Fitting a nanobody to bacterial mannose-6-phosphate isomerase

How does a binder grip a surface whose loops offer mostly small side chains, such as alanine and proline, while the neighboring strands carry polar and charged groups that are costly to remove from water? This is the problem posed by a site on bacterial mannose-6-phosphate isomerase, examined here through a ranked series of nanobody variants. All structures and binding outcomes described here are computed, not measured.

Target sequence: MQRVVVANQARFAAEKMQKVPLFESGRFFCDLYCLAPGQSQRVHSHAESDKVYYVLSGRATIQVGGEVDEVDAGIAVLAPAGLAHGVDNRTAGPVTLLVFMAPRPEHG

Starting nanobody: EVQLLESGGGEVQPGGSLRLSCAASGFTFSDYFMSWYRQAPGKQREWVSTIQDDGTAFYAESVKGRFTISRDNAKNTLYLQMSSLRAEDTAVYYCAKLEKGSLDVDGISKNYWGQGTLVTVKP

Backbone model:
Amino acid sequence: MQRVVVANQARFAAEKMQKVPLFESGRFFCDLYCLAPGQSQRVHSHAESDKVYYVLSGRATIQVGGEVDEVDAGIAVLAPAGLAHGVDNRTAGPVTLLVFMAPRPEHG
Amino acid sequence: EVQLLESGGGEVQPGGSLRLSCAASGFTFSDYFMSWYRQAPGKQREWVSTIQDDGTAFYAESVKGRFTISRDNAKNTLYLQMSSLRAEDTAVYYCAKLEKGSLDVDGISKNYWGQGTLVTVKP
């Protein structure tokens, strides 16, 4: 079985948030997002792919469509295909999210 | 203009201790979260610790239990007490004024940075 201790994969860099690949196949990918205090992933969308944000640690500010909310650890958020979405760490602590997306988008 | 001046770096033996200081000016220090970052040769600058304006502190897992961040808002000074130092702690340490993230840009941080202070932990 392929397995990973997700907490051991976290890394944080000054220049930008980190995406740590955990699992992928021809149908999906699953990454760990690591946001140091004050970091963000800007609002964007995927025309044909759904994305899930699952907050593993900290409190994330998440946008989906026109809604923005504070999301605590243990809560998952769906960003359906076509809807704008992004995540921001407005706290002084680290934020980590398990993120998977299906189907895989084409390169880019 | 925001200025951050780190000091207190030097050479230490493994297991030793150092206290870093950062003198801040050009902004209302007590209104901002403050951070320490570090950069080892050939590596990205990595987050070490952040302290809130109220003194609540957060640490990277690699330093938790060994480093203590603190601030003196009356003196506009940020501190990092480092203990149980290891060779992997060798780096230039940077003080940072934390800027808020934004959903309209990618996670590129616009933190204000000091010049850094070198900490060398000898083998």

Numbering is sequential along each chain and follows no antibody scheme. Target residues are always identified as such, and all others belong to the nanobody.

In the starting model, framework residues Y37, Q44, R45 and W113 gather around target A13 and A14, while W47 lies against target F12, A36, P37 and P94. The binding loops CDR1 and CDR2 meet the target loop around A92, and CDR3 reaches across the target strands. Each candidate is made from the incumbent, the best design so far, and compared with it.

Q: What does the substitution T50R do in CDR2?

A: Predicted binding is greatly reduced, and the starting design remains the incumbent. T50 nestles against target P37 and A92, whereas the arginine candidate has no reliable bound arrangement. A long, charged side chain probably finds neither room nor a countercharge between these small nonpolar residues.

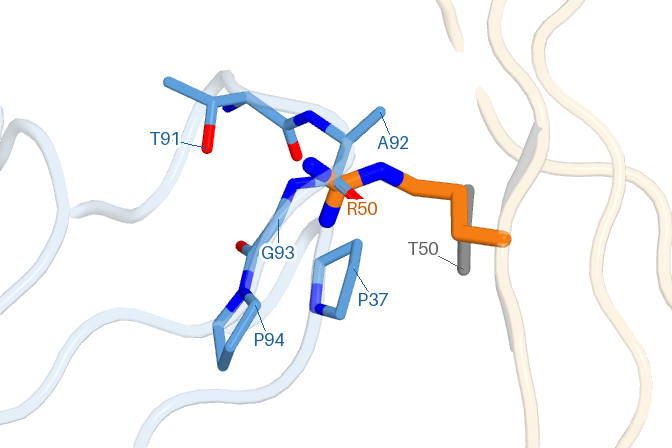
T50R is laid onto the earlier pose, with the old side chain gray, the new one orange, and target P37 and T91 to P94 blue. Dashes in these pictures mark polar contacts in a single prediction; the text goes by what most predictions agree on, which may be fewer bonds.

Q: How does F58Y/G101P, spanning CDR2 and CDR3, compare?

A: The modelled interface improves, and both substitutions are carried forward. Y58 keeps an aromatic ring against target A92 and G93, though here it lacks the contact F58 makes with target P94. At position 101, glycine's backbone hydrogen bond to target G38 gives way to proline packing against target G38, D88 and R90. S109 loses its backbone hydrogen bond to target E15. Proline may compensate by adding contact surface and stiffening the loop, but neither substitution is tested alone, so the gain belongs to the pair.

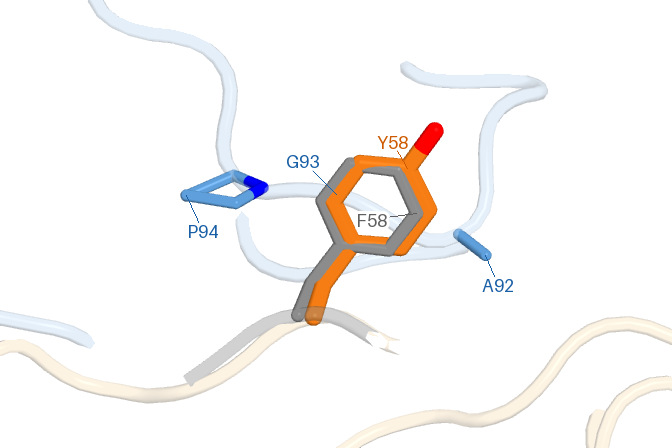
F58Y is shown beside target A92, G93 and P94.

Q: What happens when T50Y places an aromatic ring in CDR2?

A: The calculation strongly disfavors it, and T50 stays. Threonine's fit against target P37 and A92 is replaced by an uncertain placement of the whole nanobody. Since neutral tyrosine fares as poorly as charged arginine, bulk is the likelier shared problem.

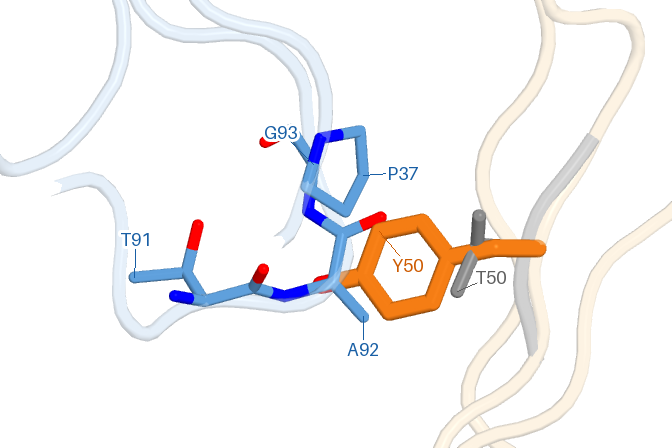
T50Y is superimposed on the earlier pose near target P37, T91, A92 and G93.

Q: What follows from exchanging a CDR3 acid for its amide, D106N?

A: Predicted binding is reduced, so the incumbent stands. D106 forms a salt bridge with target R42, which N106 only grazes, and L103 loses its backbone hydrogen bond to target V43. Asparagine has nearly the shape of aspartate without the charge, suggesting that electrostatic attraction helps seat this stretch of CDR3.

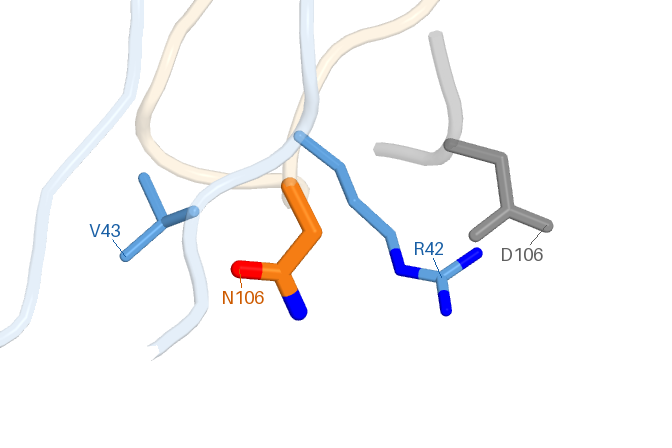
D106N appears near target R42 and V43, with the old binder laid onto the new pose.

Q: How does Y58S in CDR2 fare?

A: It is predicted to impair binding severely and is set aside. Y58 covers target A92 and G93, but with serine the model settles on no convincing complex. Serine retains a hydroxyl group, so the missing ingredient is probably the ring, whose flat face suits a target loop with so little side chain to offer.

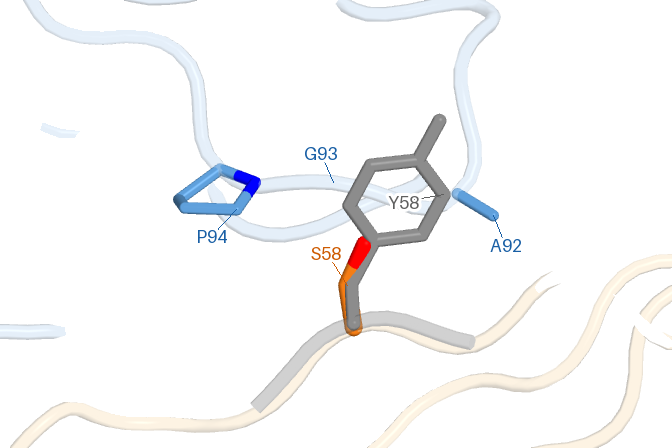
Y58S is shown with target A92, G93 and P94.

Q: What is the effect of D106Y/I108H in CDR3?

A: The modelled interface deteriorates, and neither substitution is kept. The D106 salt bridge to target R42 disappears, as does the faint contact of I108 with target E15 and K16, and neither new ring finds a lasting partner. L103 again loses its hydrogen bond to target V43. The resemblance to D106N points toward the lost charge, although H108 may contribute.

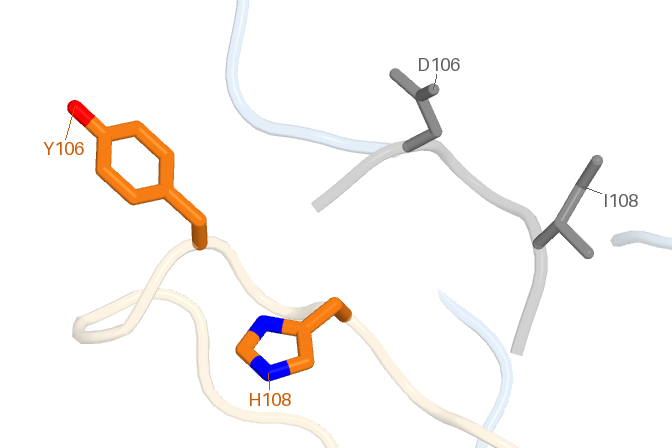
D106Y/I108H is shown with the old binder laid onto the new pose and no target residue close enough to draw.

Q: What does adding an acid to CDR3 through G107D do?

A: Predicted binding is essentially unchanged, and the incumbent keeps G107. Glycine skims target K16, M17 and S40 to R42, while aspartate brushes only target R42. No salt bridge appears, a reminder that placing opposite charges near each other does not ensure that they pair.

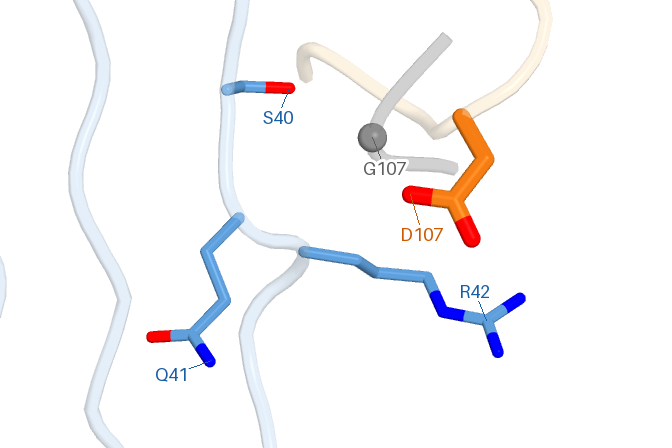
G107D is drawn alongside target S40, Q41 and R42.

Q: How does the CDR3 pair L103Y/S109Q rank?

A: It is heavily disfavored by the calculation and is dropped. In the incumbent, L103 rests against target V43, G86, V87 and D88, with backbone hydrogen bonding to target V43 and D88, while S109 contacts target Q39. The candidate cannot be placed with confidence. Tyrosine may be too long and rigid for the space leucine occupies, but its effect cannot be separated from that of Q109.

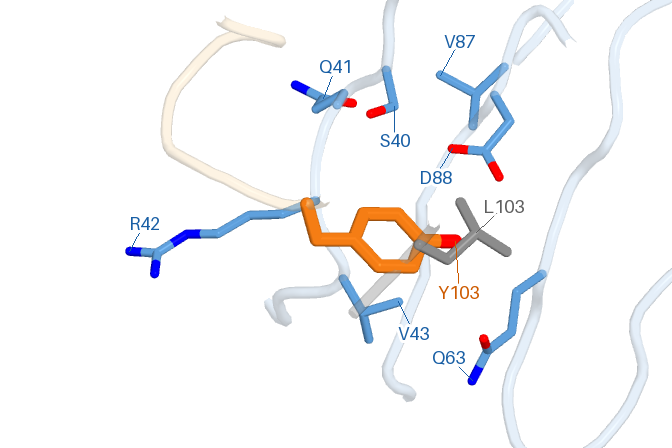
L103Y is laid onto the earlier pose among target S40 to V43, Q63, V87 and D88.

Q: What comes of enlarging a CDR3 hydrophobic residue with L98W?

A: Predicted binding falls sharply, leaving the incumbent in place. L98 leans on target P37, whereas tryptophan yields no dependable binding geometry. Both side chains are hydrophobic, so the likely difficulty is fitting a broad double ring beside the target proline.

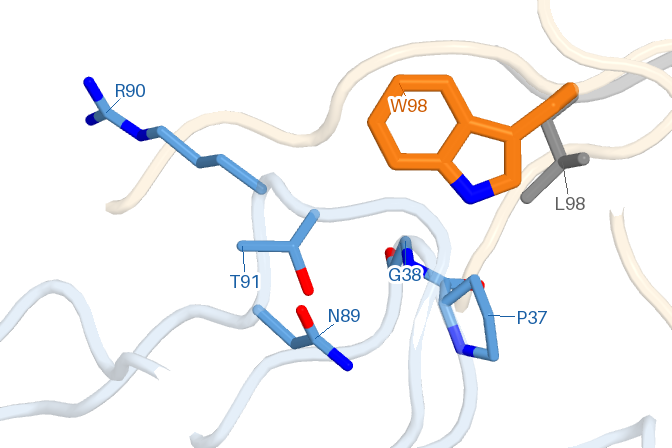
L98W is shown near target P37, G38 and N89 to T91.

Q: What happens with T50N/S109K, in CDR2 and CDR3?

A: The modelled interface deteriorates badly, and the pair is discarded. T50 contacts target P37 and A92, and S109 contacts target Q39, but the candidate has no trustworthy pose to compare. Asparagine lacks the methyl group that may suit threonine to its nonpolar neighbors, while lysine adds length and charge. Either change, or both, could be responsible.

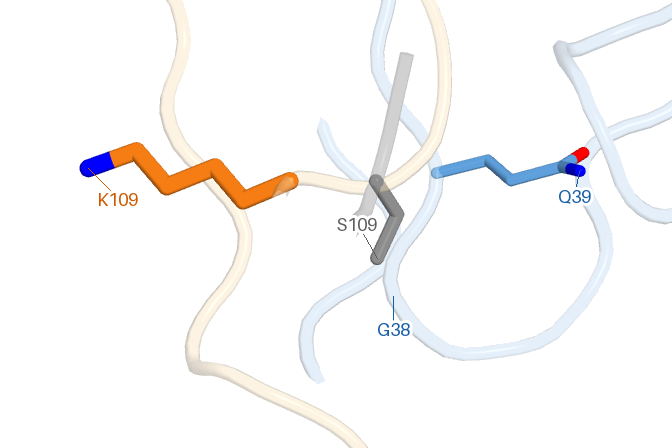
S109K appears beside target G38 and Q39.

Q: What does shortening a CDR3 side chain with I108V do?

A: The calculation has no clear preference, so I108 remains. Isoleucine makes only glancing contact with target E15 and K16, and valine does so with target E15 alone. This position seems too peripheral for one carbon to matter much.

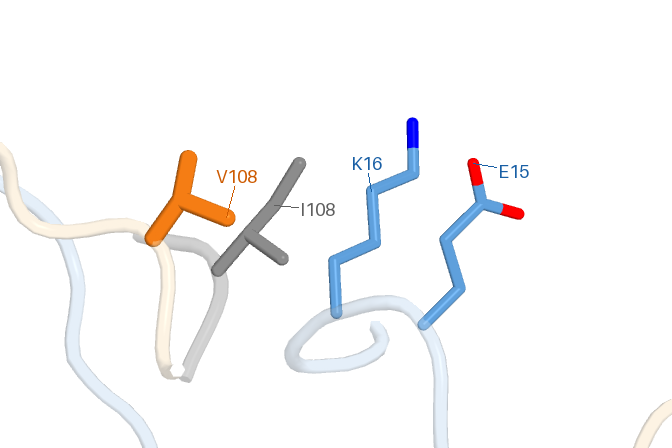
I108V is drawn with target E15 and K16.

Q: How does L103R/G107Q in CDR3 compare?

A: The pair is predicted to impair binding greatly and is not adopted. The close fit of L103 against target V43 and G86 to D88, and the light contacts of G107 around target S40, give way to an unresolved pose. Burying arginine's charge in leucine's place would plausibly be costly. Both candidates that replace L103 rank very poorly, though each carries a second substitution.

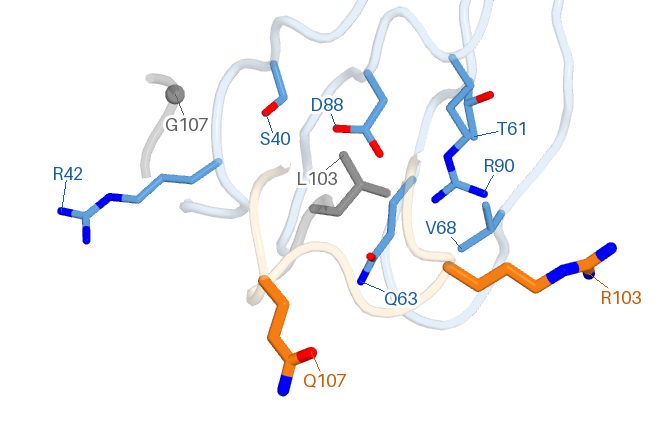
L103R/G107Q is superimposed on the earlier pose near target residues including S40, R42, Q63 and D88.

Q: What is the result of G107S in CDR3?

A: Predicted binding stays about level, and glycine is retained. Where G107 only skims the surface around target S40, S107 forms a backbone hydrogen bond with that residue. The bond needs no side chain, and glycine makes it in the starting model, which may be why serine brings no clear advantage.

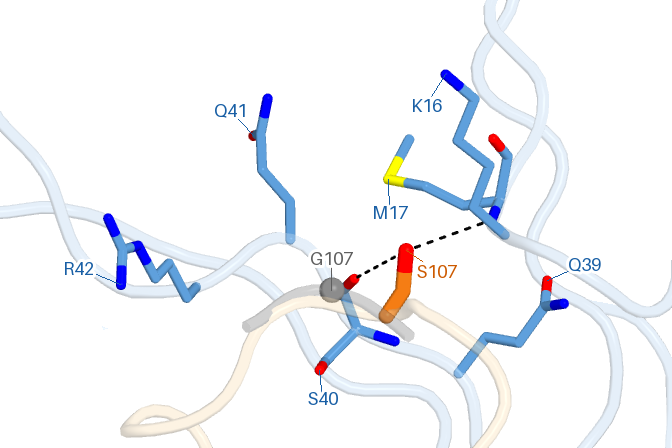
G107S is shown with target K16, M17 and Q39 to R42.

Q: What does moving a side-chain branch with L98I do in CDR3?

A: Predicted binding is improved, and this candidate becomes the incumbent. L98 sits against target P37, while I98 only lightly touches target P37 and G38, so the contacts do not explain the gain. Branching nearer the backbone may support the loop's shape while avoiding the bulk of tryptophan.

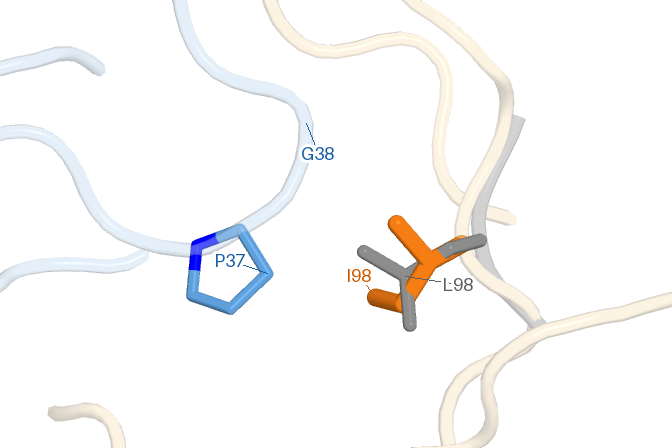
L98I appears next to target P37 and G38.

Q: How does G107V in CDR3 fare?

A: It is disfavored by the calculation, and G107 stays. Glycine grazes target S40 and R42, valine grazes only target S40, and L103 loses a contact with target Q63. Since aspartate and serine are tolerated here, valine's branched, nonpolar side chain may be restricting the backbone and nudging the loop.

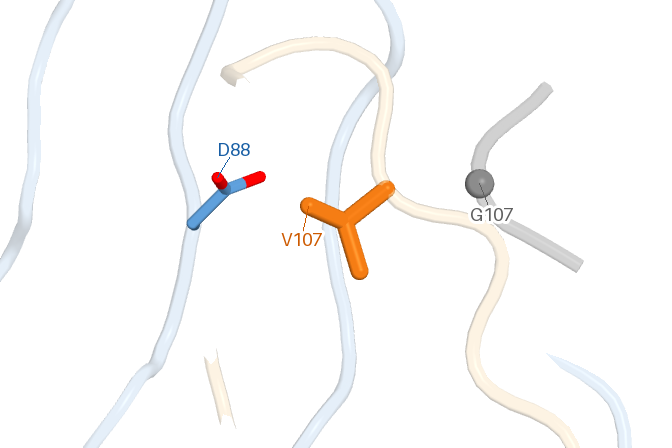
G107V is shown with target D88, with the old binder laid onto the new pose.

Q: What happens when Q52D introduces an acid into CDR2?

A: The modelled interface improves, and D52 joins the incumbent. Q52 lies against target A92, which the shorter aspartate scarcely reaches. Elsewhere, S109 gains a hydrogen bond to the backbone of target G38, and L103 loses its contact with target Q63. The acid makes no salt bridge to the target, so the benefit may be indirect, and its cause is unclear.

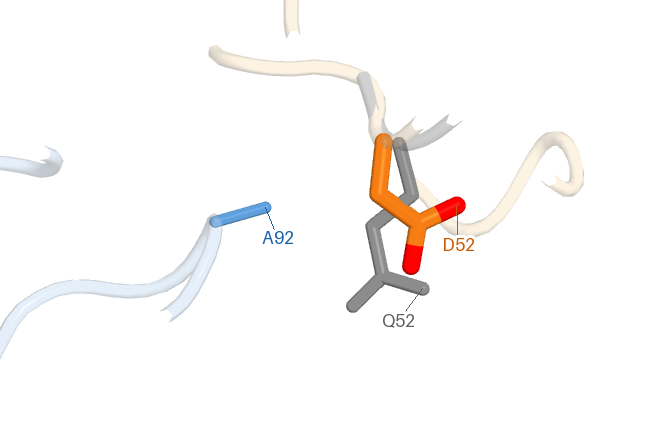
Q52D is drawn beside target A92.

Q: What is the effect of Y58K/D106W, in CDR2 and CDR3?

A: Predicted binding is much reduced, and the incumbent holds. Y58 now covers target A92, G93 and P94, and K58 loses the last of these. D106 only brushes target R42 in this incumbent, whereas W106 spreads over target V43, T61 to Q63, V68, V87 and D88 and hydrogen bonds to target Q63. However, the pose shifts, P101 leaves target G38, and L103 leaves target V43 and G86. The new contacts apparently fail to repay those lost, though neither substitution can be blamed alone.

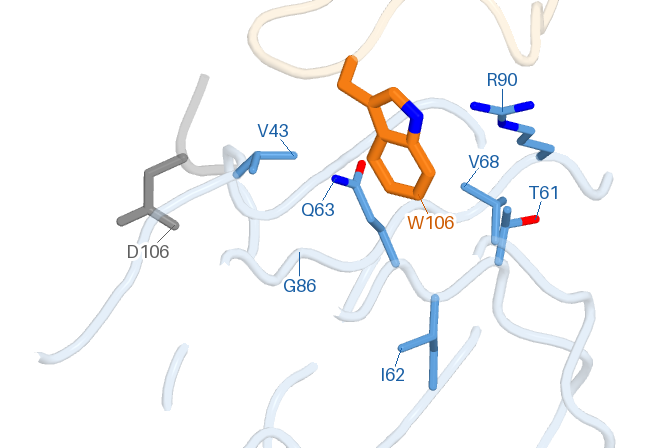
D106W appears among target residues including V43, T61 to Q63 and V68, with the old binder laid onto the new pose.

The best design in the series carries Q52D/F58Y/L98I/G101P. Its predicted binding is far better than that of the starting nanobody, and its interface is modelled with confidence.

Final nanobody: EVQLLESGGGEVQPGGSLRLSCAASGFTFSDYFMSWYRQAPGKQREWVSTIDDDGTAYYAESVKGRFTISRDNAKNTLYLQMSSLRAEDTAVYYCAKIEKPSLDVDGISKNYWGQGTLVTVKP

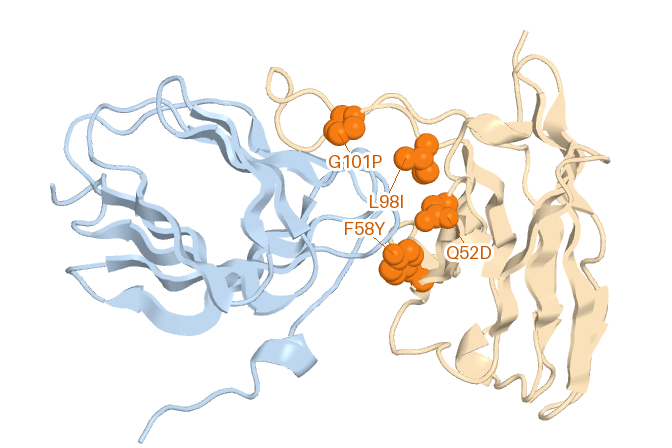
The whole final complex shows the target in pale blue and the binder in pale orange, with side chains that differ from the start as orange spheres.

What this target wants, according to the predictions, is a close fit over its low-lying loops. F33 covers target T91 and A92, W47 spans target F12, A36, P37 and P94, and Y37, R45 and W113 surround target A14, although none of these binder positions is varied. The calculations favor compact threonine at 50, an aromatic ring at 58 over target A92 to P94, and isoleucine at 98 beside target P37. They also favor aspartate at 52 and, in combination with Y58, proline at 101.

Along the target strands, the predictions support keeping leucine at 103 and serine at 109, on the evidence of paired substitutions only. Aspartate is preferred at 106, even though its salt bridge to target R42 does not persist in the final model. Position 107 accepts glycine, serine or aspartate, and 108 accepts isoleucine or valine. The predictions advise against bulk at 50 or 98, loss of the ring at 58, valine at 107, and new contacts that come at the cost of unseating P101 and L103.